# A minibinder against an SCP-2 family protein

The starting design is a 79-residue minibinder that lays several β-strands and a loop against a largely helical patch of its target, an SCP-2 sterol transfer family protein from Chitinibacteraceae.

Target: MNPDWLLPLRRIAPHLPEAPAGFAVCQTLNLVARRLWPDEDFRWLQGKTARLEVSDMGCGITLGHNGGRFIHSGKAADVTLRAEVAGFTAMLRGQTDPDTLFFQRKLQIEGETELGLHLKNWLDTTDRSALAGMMPGPLARWLQP

Starting design: QPRRFHFPELRIHRRDPRIQYLRVGDYTVFYRLKDDIVYVQVQSKNGIQDGRVPAKEERVSLTIVADGVTFDFTFRIED

In silico complex, binder last:
């Protein structure tokens, strides 16, 4: 795979409006949350906003949870969790954990510290086998190297 | 302005893998135990300073200097 296949996305992503992507991510999360996080009720996030920011792409999404579903937010985030694409994908592929990335300075938490640690722990609890089972074969194999 | 902070007993439970934190002045300190090593990170507006110490004893100590301020940590490791 060409290591620079992300280059066009890196040039375009900072200029795209976040609202459509944020809405799409929240709708996807709402569809899959019971499968990926069966033991999670997201009470720690209710009434708060959390931003996931991809630093090398210059983009991110801000989301909240109203007790029943994830919602996109345009408000200033109470906490931001920031990493490069490589950091997020390494976590998603089970090649590392968020605490290791945090102490390597490859995952950053800004804002309400306790909320950020909850957000980090949430990402770490993802049922990756369930996620891979929802994906087309090539993507599923990529998620479970 | 303090030039030195002392933390004589920061507790870490071996069975609690979560990162712990505390705020002191303009700094946030994160710490945790993994694989018998205590990891510490001191964050400020000006940057991040890291340290680690093997958890070979019930109490272990570590000194970090960030922005000319000295941070003395003593961790109590509990089972």
């Amino acid at each position: 795979m060409n290591p620079d296949w992300l280059l066009p996305l890196r040039r375009i992503a900072p200029h795209l409006p976040e609202a459509p992507a944020g809405f799409a991510v929240c709708q996807t999360l709402n569809l899959v949350a019971r499968r990926l996080w069966p033991d999670e009720d997201f009470r720690w996030l209710q009434g708060k906003t959390a931003r996931l920011e991809v630093s090398d792409m210059g983009c991110g999404i801000t989301l909240g949870h109203n007790g029943g579903r994830f919602i996109h937010s345009g408000k200033a985030a109470d906490v931001t969790l920031r990493a490069e694409v490589a950091g997020f994908t390494a976590m998603l592929r089970g090649q590392t954990d968020p605490d290791t990335l945090f102490f390597q300075r490859k995952l950053q938490i800004e804002g309400e510290t306790e909320l950020g640690l909850h957000l980090k722990n949430w990402l770490d609890t993802t049922d990756r086998s369930a996620l891979a089972g929802m994906m087309p074969g090539p993507l599923a194999r990529w998620l479970q190297p | 302005q303090p030039r030195r902070f002392h933390f004589p007993e920061l507790r870490i439970h071996r069975r609690d893998p979560r990162i712990q934190y505390l705020r002191v002045g303009d700094y946030t300190v994160f710490y945790r135990l993994k694989d018998d090593i205590v990891y510490v990170q001191v964050q400020s507006k000006n940057g991040i300073q890291d340290g680690r110490v093997p958890a070979k004893e019930e109490r272990v100590s570590l000194t970090i200097v960030a922005d000319g301020v000295t941070f003395d940590f003593t961790f109590r490791i509990e089972d």

Binder residues Ile19, Phe30, Tyr39 and Gln41 gather around the target's Phe102 and Phe103, while binder Tyr21 covers target Thr113, Glu114 and Leu117. Salt bridges join binder Lys34 to target Asp97 and binder Asp50 to target Arg105. Throughout, residues numbered above 79 belong to the target and all others to the binder. The structures and every effect on binding are computed, not measured.

## Round 1: Y21K+Y39M+I48M+D50Y

Tyr21 lies on Thr113, Glu114 and Leu117, Tyr39 touches Phe103, and Ile48 and Asp50 hold Arg105. Predicted affinity is far lower than for the starting design. No reliable bound arrangement emerges, but giving up aromatic packing and a salt bridge together is a plausible cause.

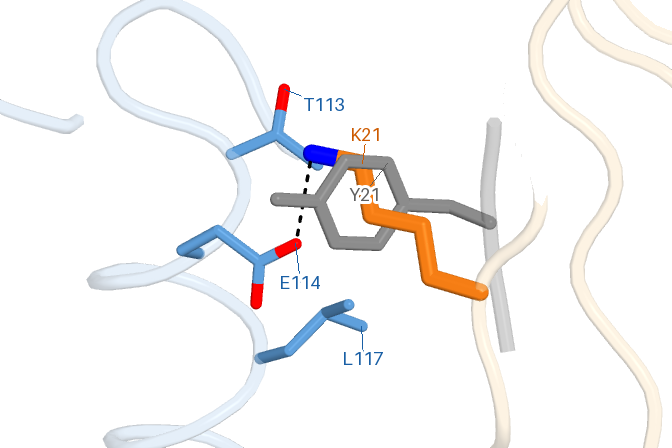
Y21K beside target Thr113, Glu114 and Leu117, with the old side chain gray, the new one orange and target residues blue. Here and below, any dashes link polar atoms that lie close in one sampled model; only those that persist from model to model count as bonds in the text.

## Round 2: I19R+F30L+R32K

All three original residues touch Phe103, and Ile19 also reaches Asp99, Phe102, Leu117 and Lys120. The combination is computed to be strongly unfavorable, and the binder's placement becomes uncertain. Arg19 would bring charge into largely nonpolar surroundings, although the other substitutions may share the blame.

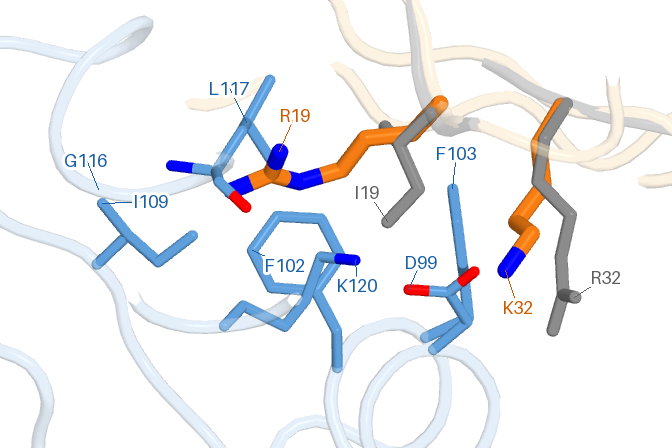
I19R and R32K, overlaid on the earlier pose, near target Asp99, Phe102, Phe103 and Leu117.

## Round 3: R18Q+Y21I+V40M

Arg18 grazes Asn121, Val40 grazes Phe103, and Tyr21 spans Thr113, Glu114 and Leu117. Predicted affinity is lower. Ile21 no longer reaches Thr113, Gln18 has no lasting contact, and Met40 remains marginal. Isoleucine probably covers this helical surface less well than a broad ring.

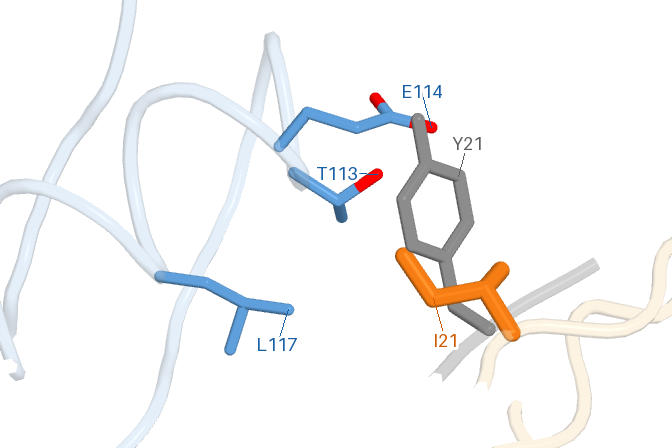
Y21I with target Thr113, Glu114 and Leu117.

## Round 4: F30H+D50S

Phe30 rests against Phe102, Phe103 and Thr113, and Asp50 pairs with Arg105. This variant has much lower predicted affinity and no dependable pose. Histidine may be too polar for the aromatic cluster, and serine cannot form the salt bridge.

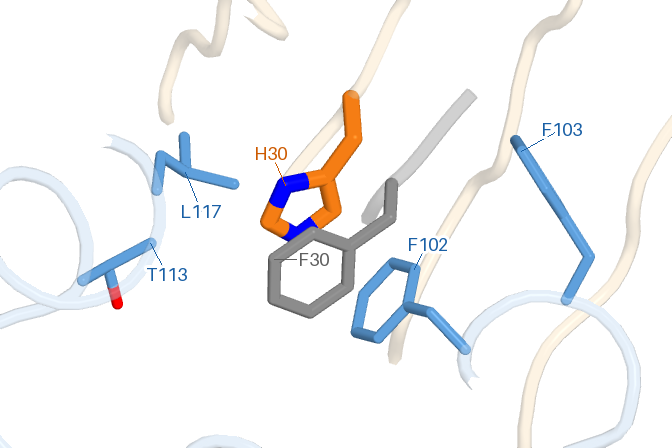
F30H among target Phe102, Phe103, Thr113 and Leu117.

## Round 5: I19V+Y21F+R23L+Y39R

Ile19 and Tyr21 share Leu117, Arg23 hydrogen-bonds to Thr113, and Tyr39 meets Phe103. The set is computed to be highly unfavorable. The complex is too uncertain to read, though trimmed packing and lost polar groups could add up.

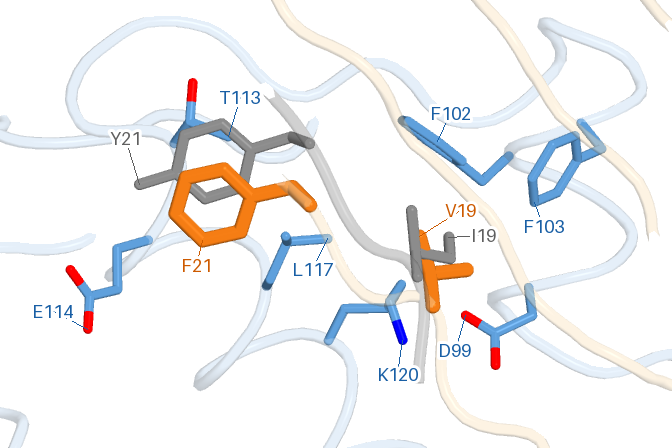
I19V and Y21F near target Phe102, Phe103, Glu114 and Leu117.

## Round 6: D16H+Q41R

Asp16 has no stable partner on the target, whereas Gln41 lies against Phe102 and Phe103 and hydrogen-bonds to the Phe102 backbone. Predicted affinity is higher, and this becomes the best design so far.

Arg41 preserves those contacts despite approaching the like-charged Arg105, and His16 stays unengaged. Elsewhere, Arg32 gains a salt bridge to Asp97 and Arg18 settles against Asn121, while Ile19 loses Lys120. The benefit may come from this resettling, but neither substitution is tested alone.

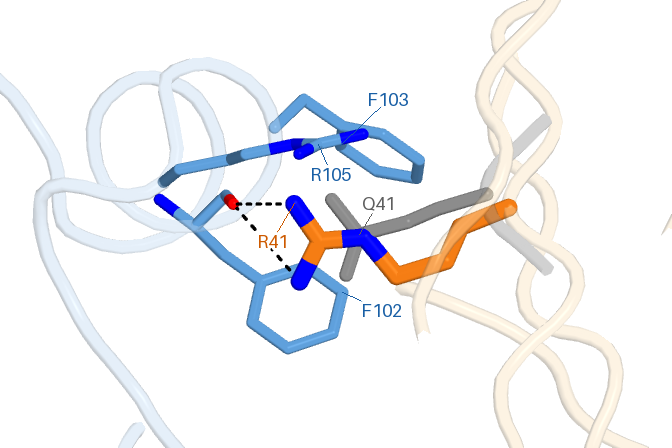
Q41R with target Phe102, Phe103 and Arg105.

## Round 7: R18K+R32V+K34E+D50N

Arg18 touches Asn121, Arg32 and Lys34 pair with Asp97, and Asp50 pairs with Arg105. Relative to the best design so far, the change is computed to be unfavorable. The salt bridges and the Asn121 contact disappear, although Asn50 hydrogen-bonds to the Phe103 backbone. Glu34 sits near Asp97 and Asp99, which probably repel it.

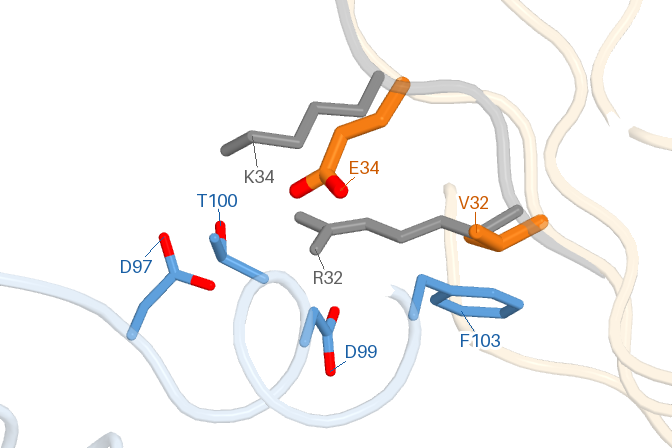
R32V and K34E near target Asp97, Asp99, Thr100 and Phe103.

## Round 8: I48A+R52E+S61N

Ile48 meets Arg105 through both side chain and backbone, while Arg52 and Ser61 make no lasting target contact. Predicted affinity is essentially unchanged, and the variant is not kept. Ala48 retains the backbone hydrogen bond, suggesting that the larger side chain is dispensable.

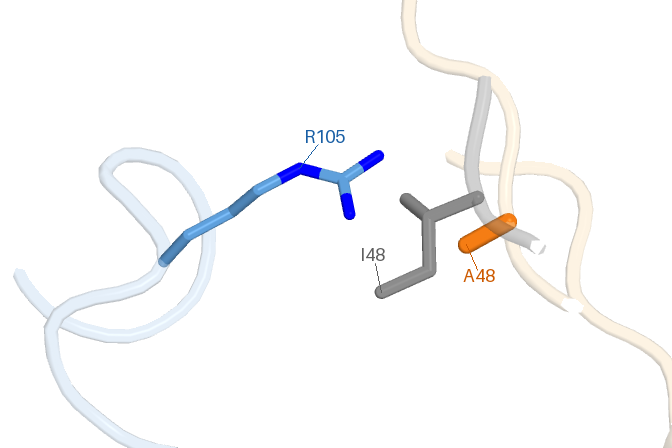
I48A beside target Arg105.

## Round 9: R23K+R76E

Arg23 now only brushes Thr113, and Arg76 is outside the interface. The pair is computed to be about neutral and is set aside. Lys23 offers the same charge and the same light contact, which may explain the indifference.

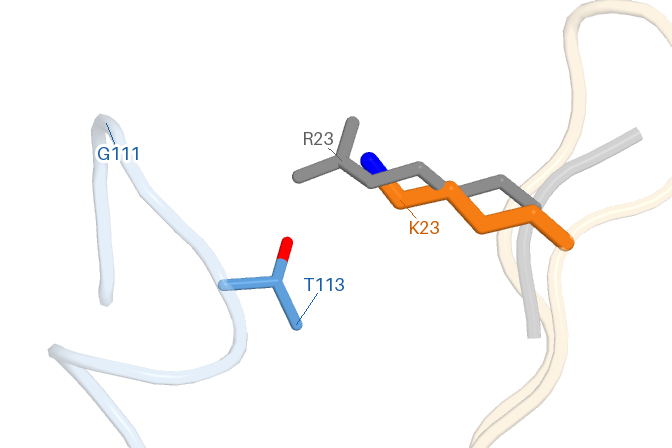
R23K near target Gly111 and Thr113.

## Round 10: P17L+R18L+R41W

Pro17 skims Asp99, Arg18 rests on Asn121, and Arg41 engages Phe102 and Phe103. Predicted affinity is far lower, with no trustworthy placement of the binder. Rigid, bulky tryptophan may be unable to reproduce arginine's hydrogen bond to the Phe102 backbone, and replacing proline could unsettle the loop carrying Ile19.

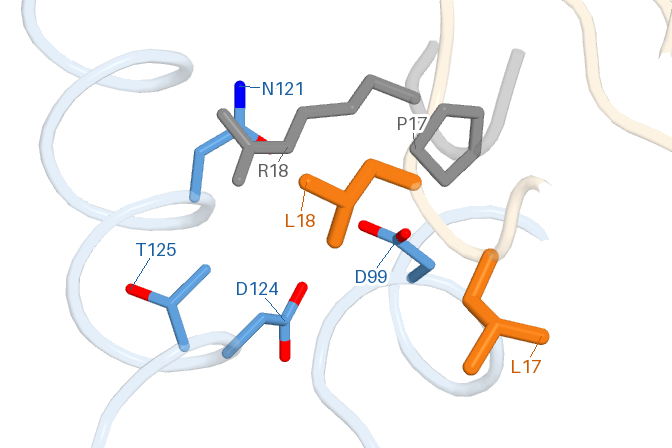
R18L and P17L near target Asp99, Asn121, Asp124 and Thr125.

## Round 11: K34A+Y39R+Q43M+Q49I

Lys34 pairs with Asp97 and Tyr39 touches Phe103, while Gln43 and Gln49 graze Ile109 and Arg105, respectively. These substitutions are computed to be unfavorable. Arg39 still touches Phe103, and new hydrogen bonds link the Ile19 backbone to Asp99 and Arg41 to the Phe103 backbone. Losing the Lys34 salt bridge may outweigh those gains.

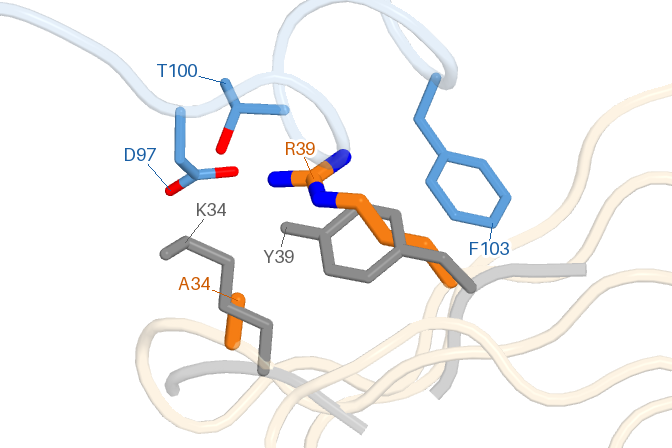
Y39R and K34A with target Asp97, Thr100 and Phe103.

## Round 12: I19V+F30I+Y39M+I48R

Ile19, Phe30 and Tyr39 surround Phe103, and Ile48 lies against Arg105. The result is much lower predicted affinity and an unresolved binding mode. Smaller side chains probably fit the target's rings poorly, and Arg48 could repel Arg105.

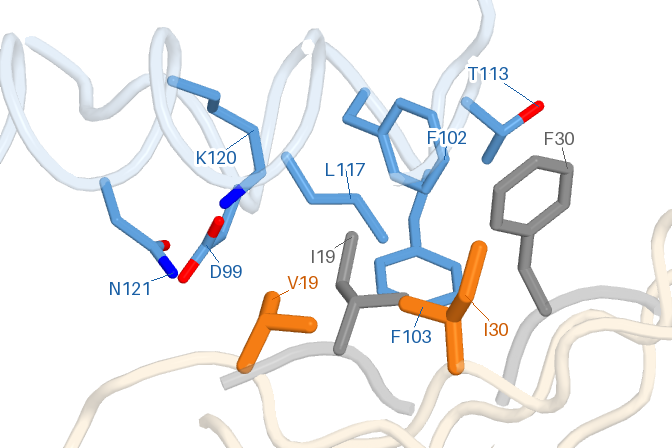
I19V and F30I around target Asp99, Phe102, Phe103 and Thr113.

## Round 13: R3P+P17R+R23K+I48A

Arg3 has no stable target contact, Pro17 skims Asp99, Arg23 brushes Thr113, and Ile48 holds Arg105. The combination is computed to be favorable, and all four substitutions are carried forward.

Arg17 lightly touches Asp97 and Asp99, and the Ile19 backbone gains a hydrogen bond to Asp99. Lys23 and Ala48 behave as in the earlier neutral rounds. Extra positive charge beside the aspartates is therefore an attractive explanation, though P17R is not isolated.

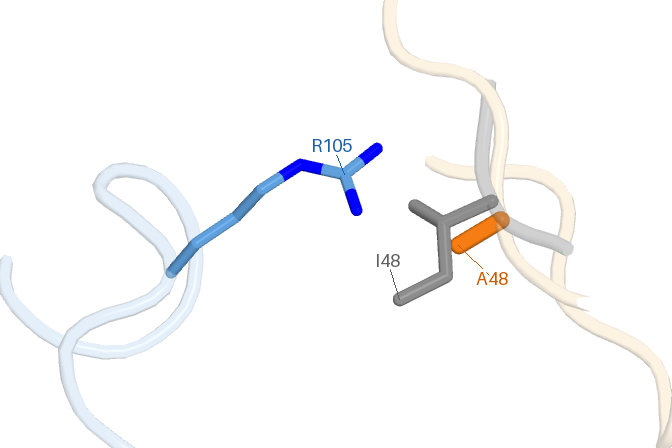
I48A next to target Arg105.

## Round 14: Y31F+R32W+A48I+I77L

Arg32 pairs with Asp97, hydrogen-bonds to Thr100 and touches Asp99 and Phe103. The Ala48 backbone bonds to Arg105, Tyr31 grazes Phe103, and Ile77 is unengaged. Predicted affinity is sharply lower.

Trp32 lies on Phe102 and Phe103, and Ile48 on Arg105, but the polar bonds at both positions vanish. So do the Ile19 bond to Asp99 and the packing of Arg18 and Tyr39. New nonpolar contact apparently cannot replace this network.

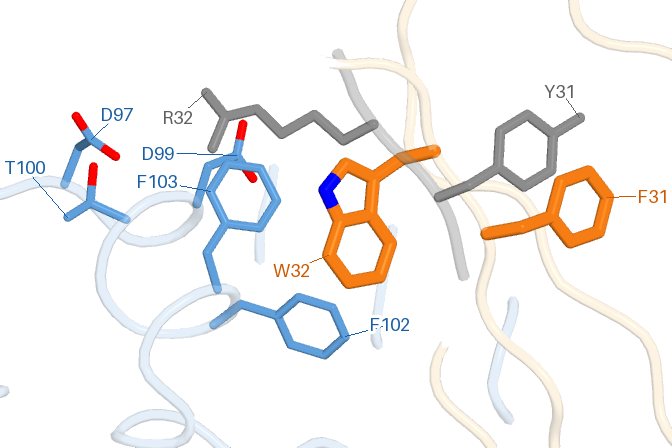
R32W and Y31F near target Asp97, Asp99, Thr100, Phe102 and Phe103.

## Round 15: P8L+Q43E+L62R

Gln43 now hydrogen-bonds to the Ile109 backbone, while Pro8 and Leu62 lie outside the interface. Predicted affinity is higher, making this the best design so far. None of the new residues contacts the target consistently, although Lys23 gains a hydrogen bond to Thr113. The contacts do not clearly explain the improvement.

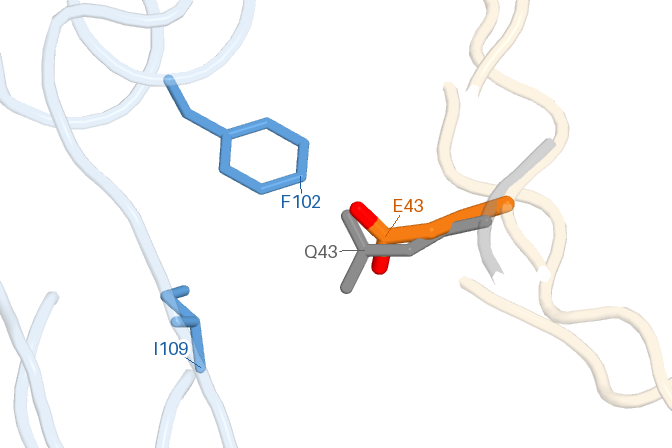
Q43E near target Phe102 and Ile109.

## Round 16: P3R+V40A+R41Q+A48I

Pro3 is unengaged, Val40 grazes Phe103, Arg41 spans Phe102 and Phe103, and Ala48 bonds to Arg105. The set is computed to be strongly unfavorable. Gln41 contacts only Phe103, and Ile19 loses its hydrogen bond to Asp99, while Ile48 keeps the backbone bond. Together with round 6, this suggests that arginine's reach suits position 41.

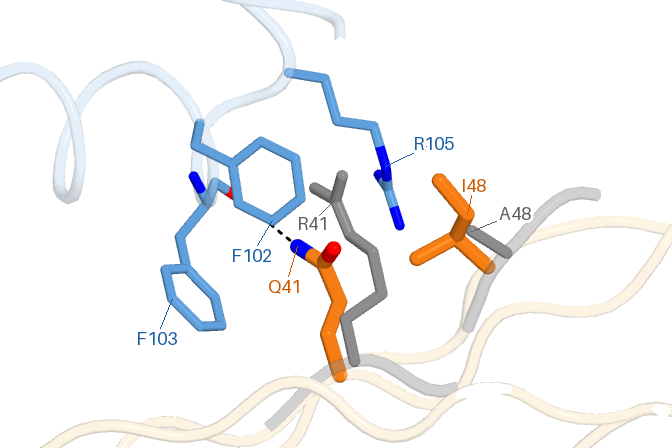
R41Q and A48I with target Phe102, Phe103 and Arg105.

## The final design

The overall best is the design from round 15, whose predicted affinity is far higher than at the start and whose interface is modelled with confidence. It carries R3P+P8L+D16H+P17R+R23K+Q41R+Q43E+I48A+L62R.

Final design: QPPRFHFLELRIHRRHRRIQYLKVGDYTVFYRLKDDIVYVRVESKNGAQDGRVPAKEERVSRTIVADGVTFDFTFRIED

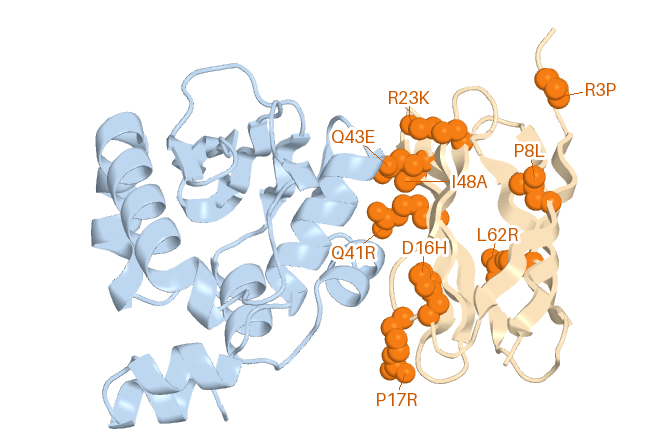
The final complex, with the target pale blue, the binder pale orange and side chains that differ from the start as orange spheres.

## What this target wants from a binder

The predictions favor a nonpolar cradle for target Phe102 and Phe103, built from binder Ile19, Phe30 and Tyr39, with Tyr21 extending over Thr113, Glu114 and Leu117. They also favor arginine at position 41, where it can both lie along the rings and hydrogen-bond to the Phe102 backbone.

Around this core, they favor complementary charge: Arg32 and Lys34 toward target Asp97, possibly helped by Arg17, and Asp50 toward target Arg105. Arg18 rests on Asn121, position 23 accepts lysine or arginine, and alanine suffices at position 48, which bonds through its backbone.

Variants that shrink the cradle, make it more polar, remove the salt bridges or put tryptophan at position 32 or 41 have lower predicted affinity. Because the substitutions come in groups, each preference at a single position remains an inference.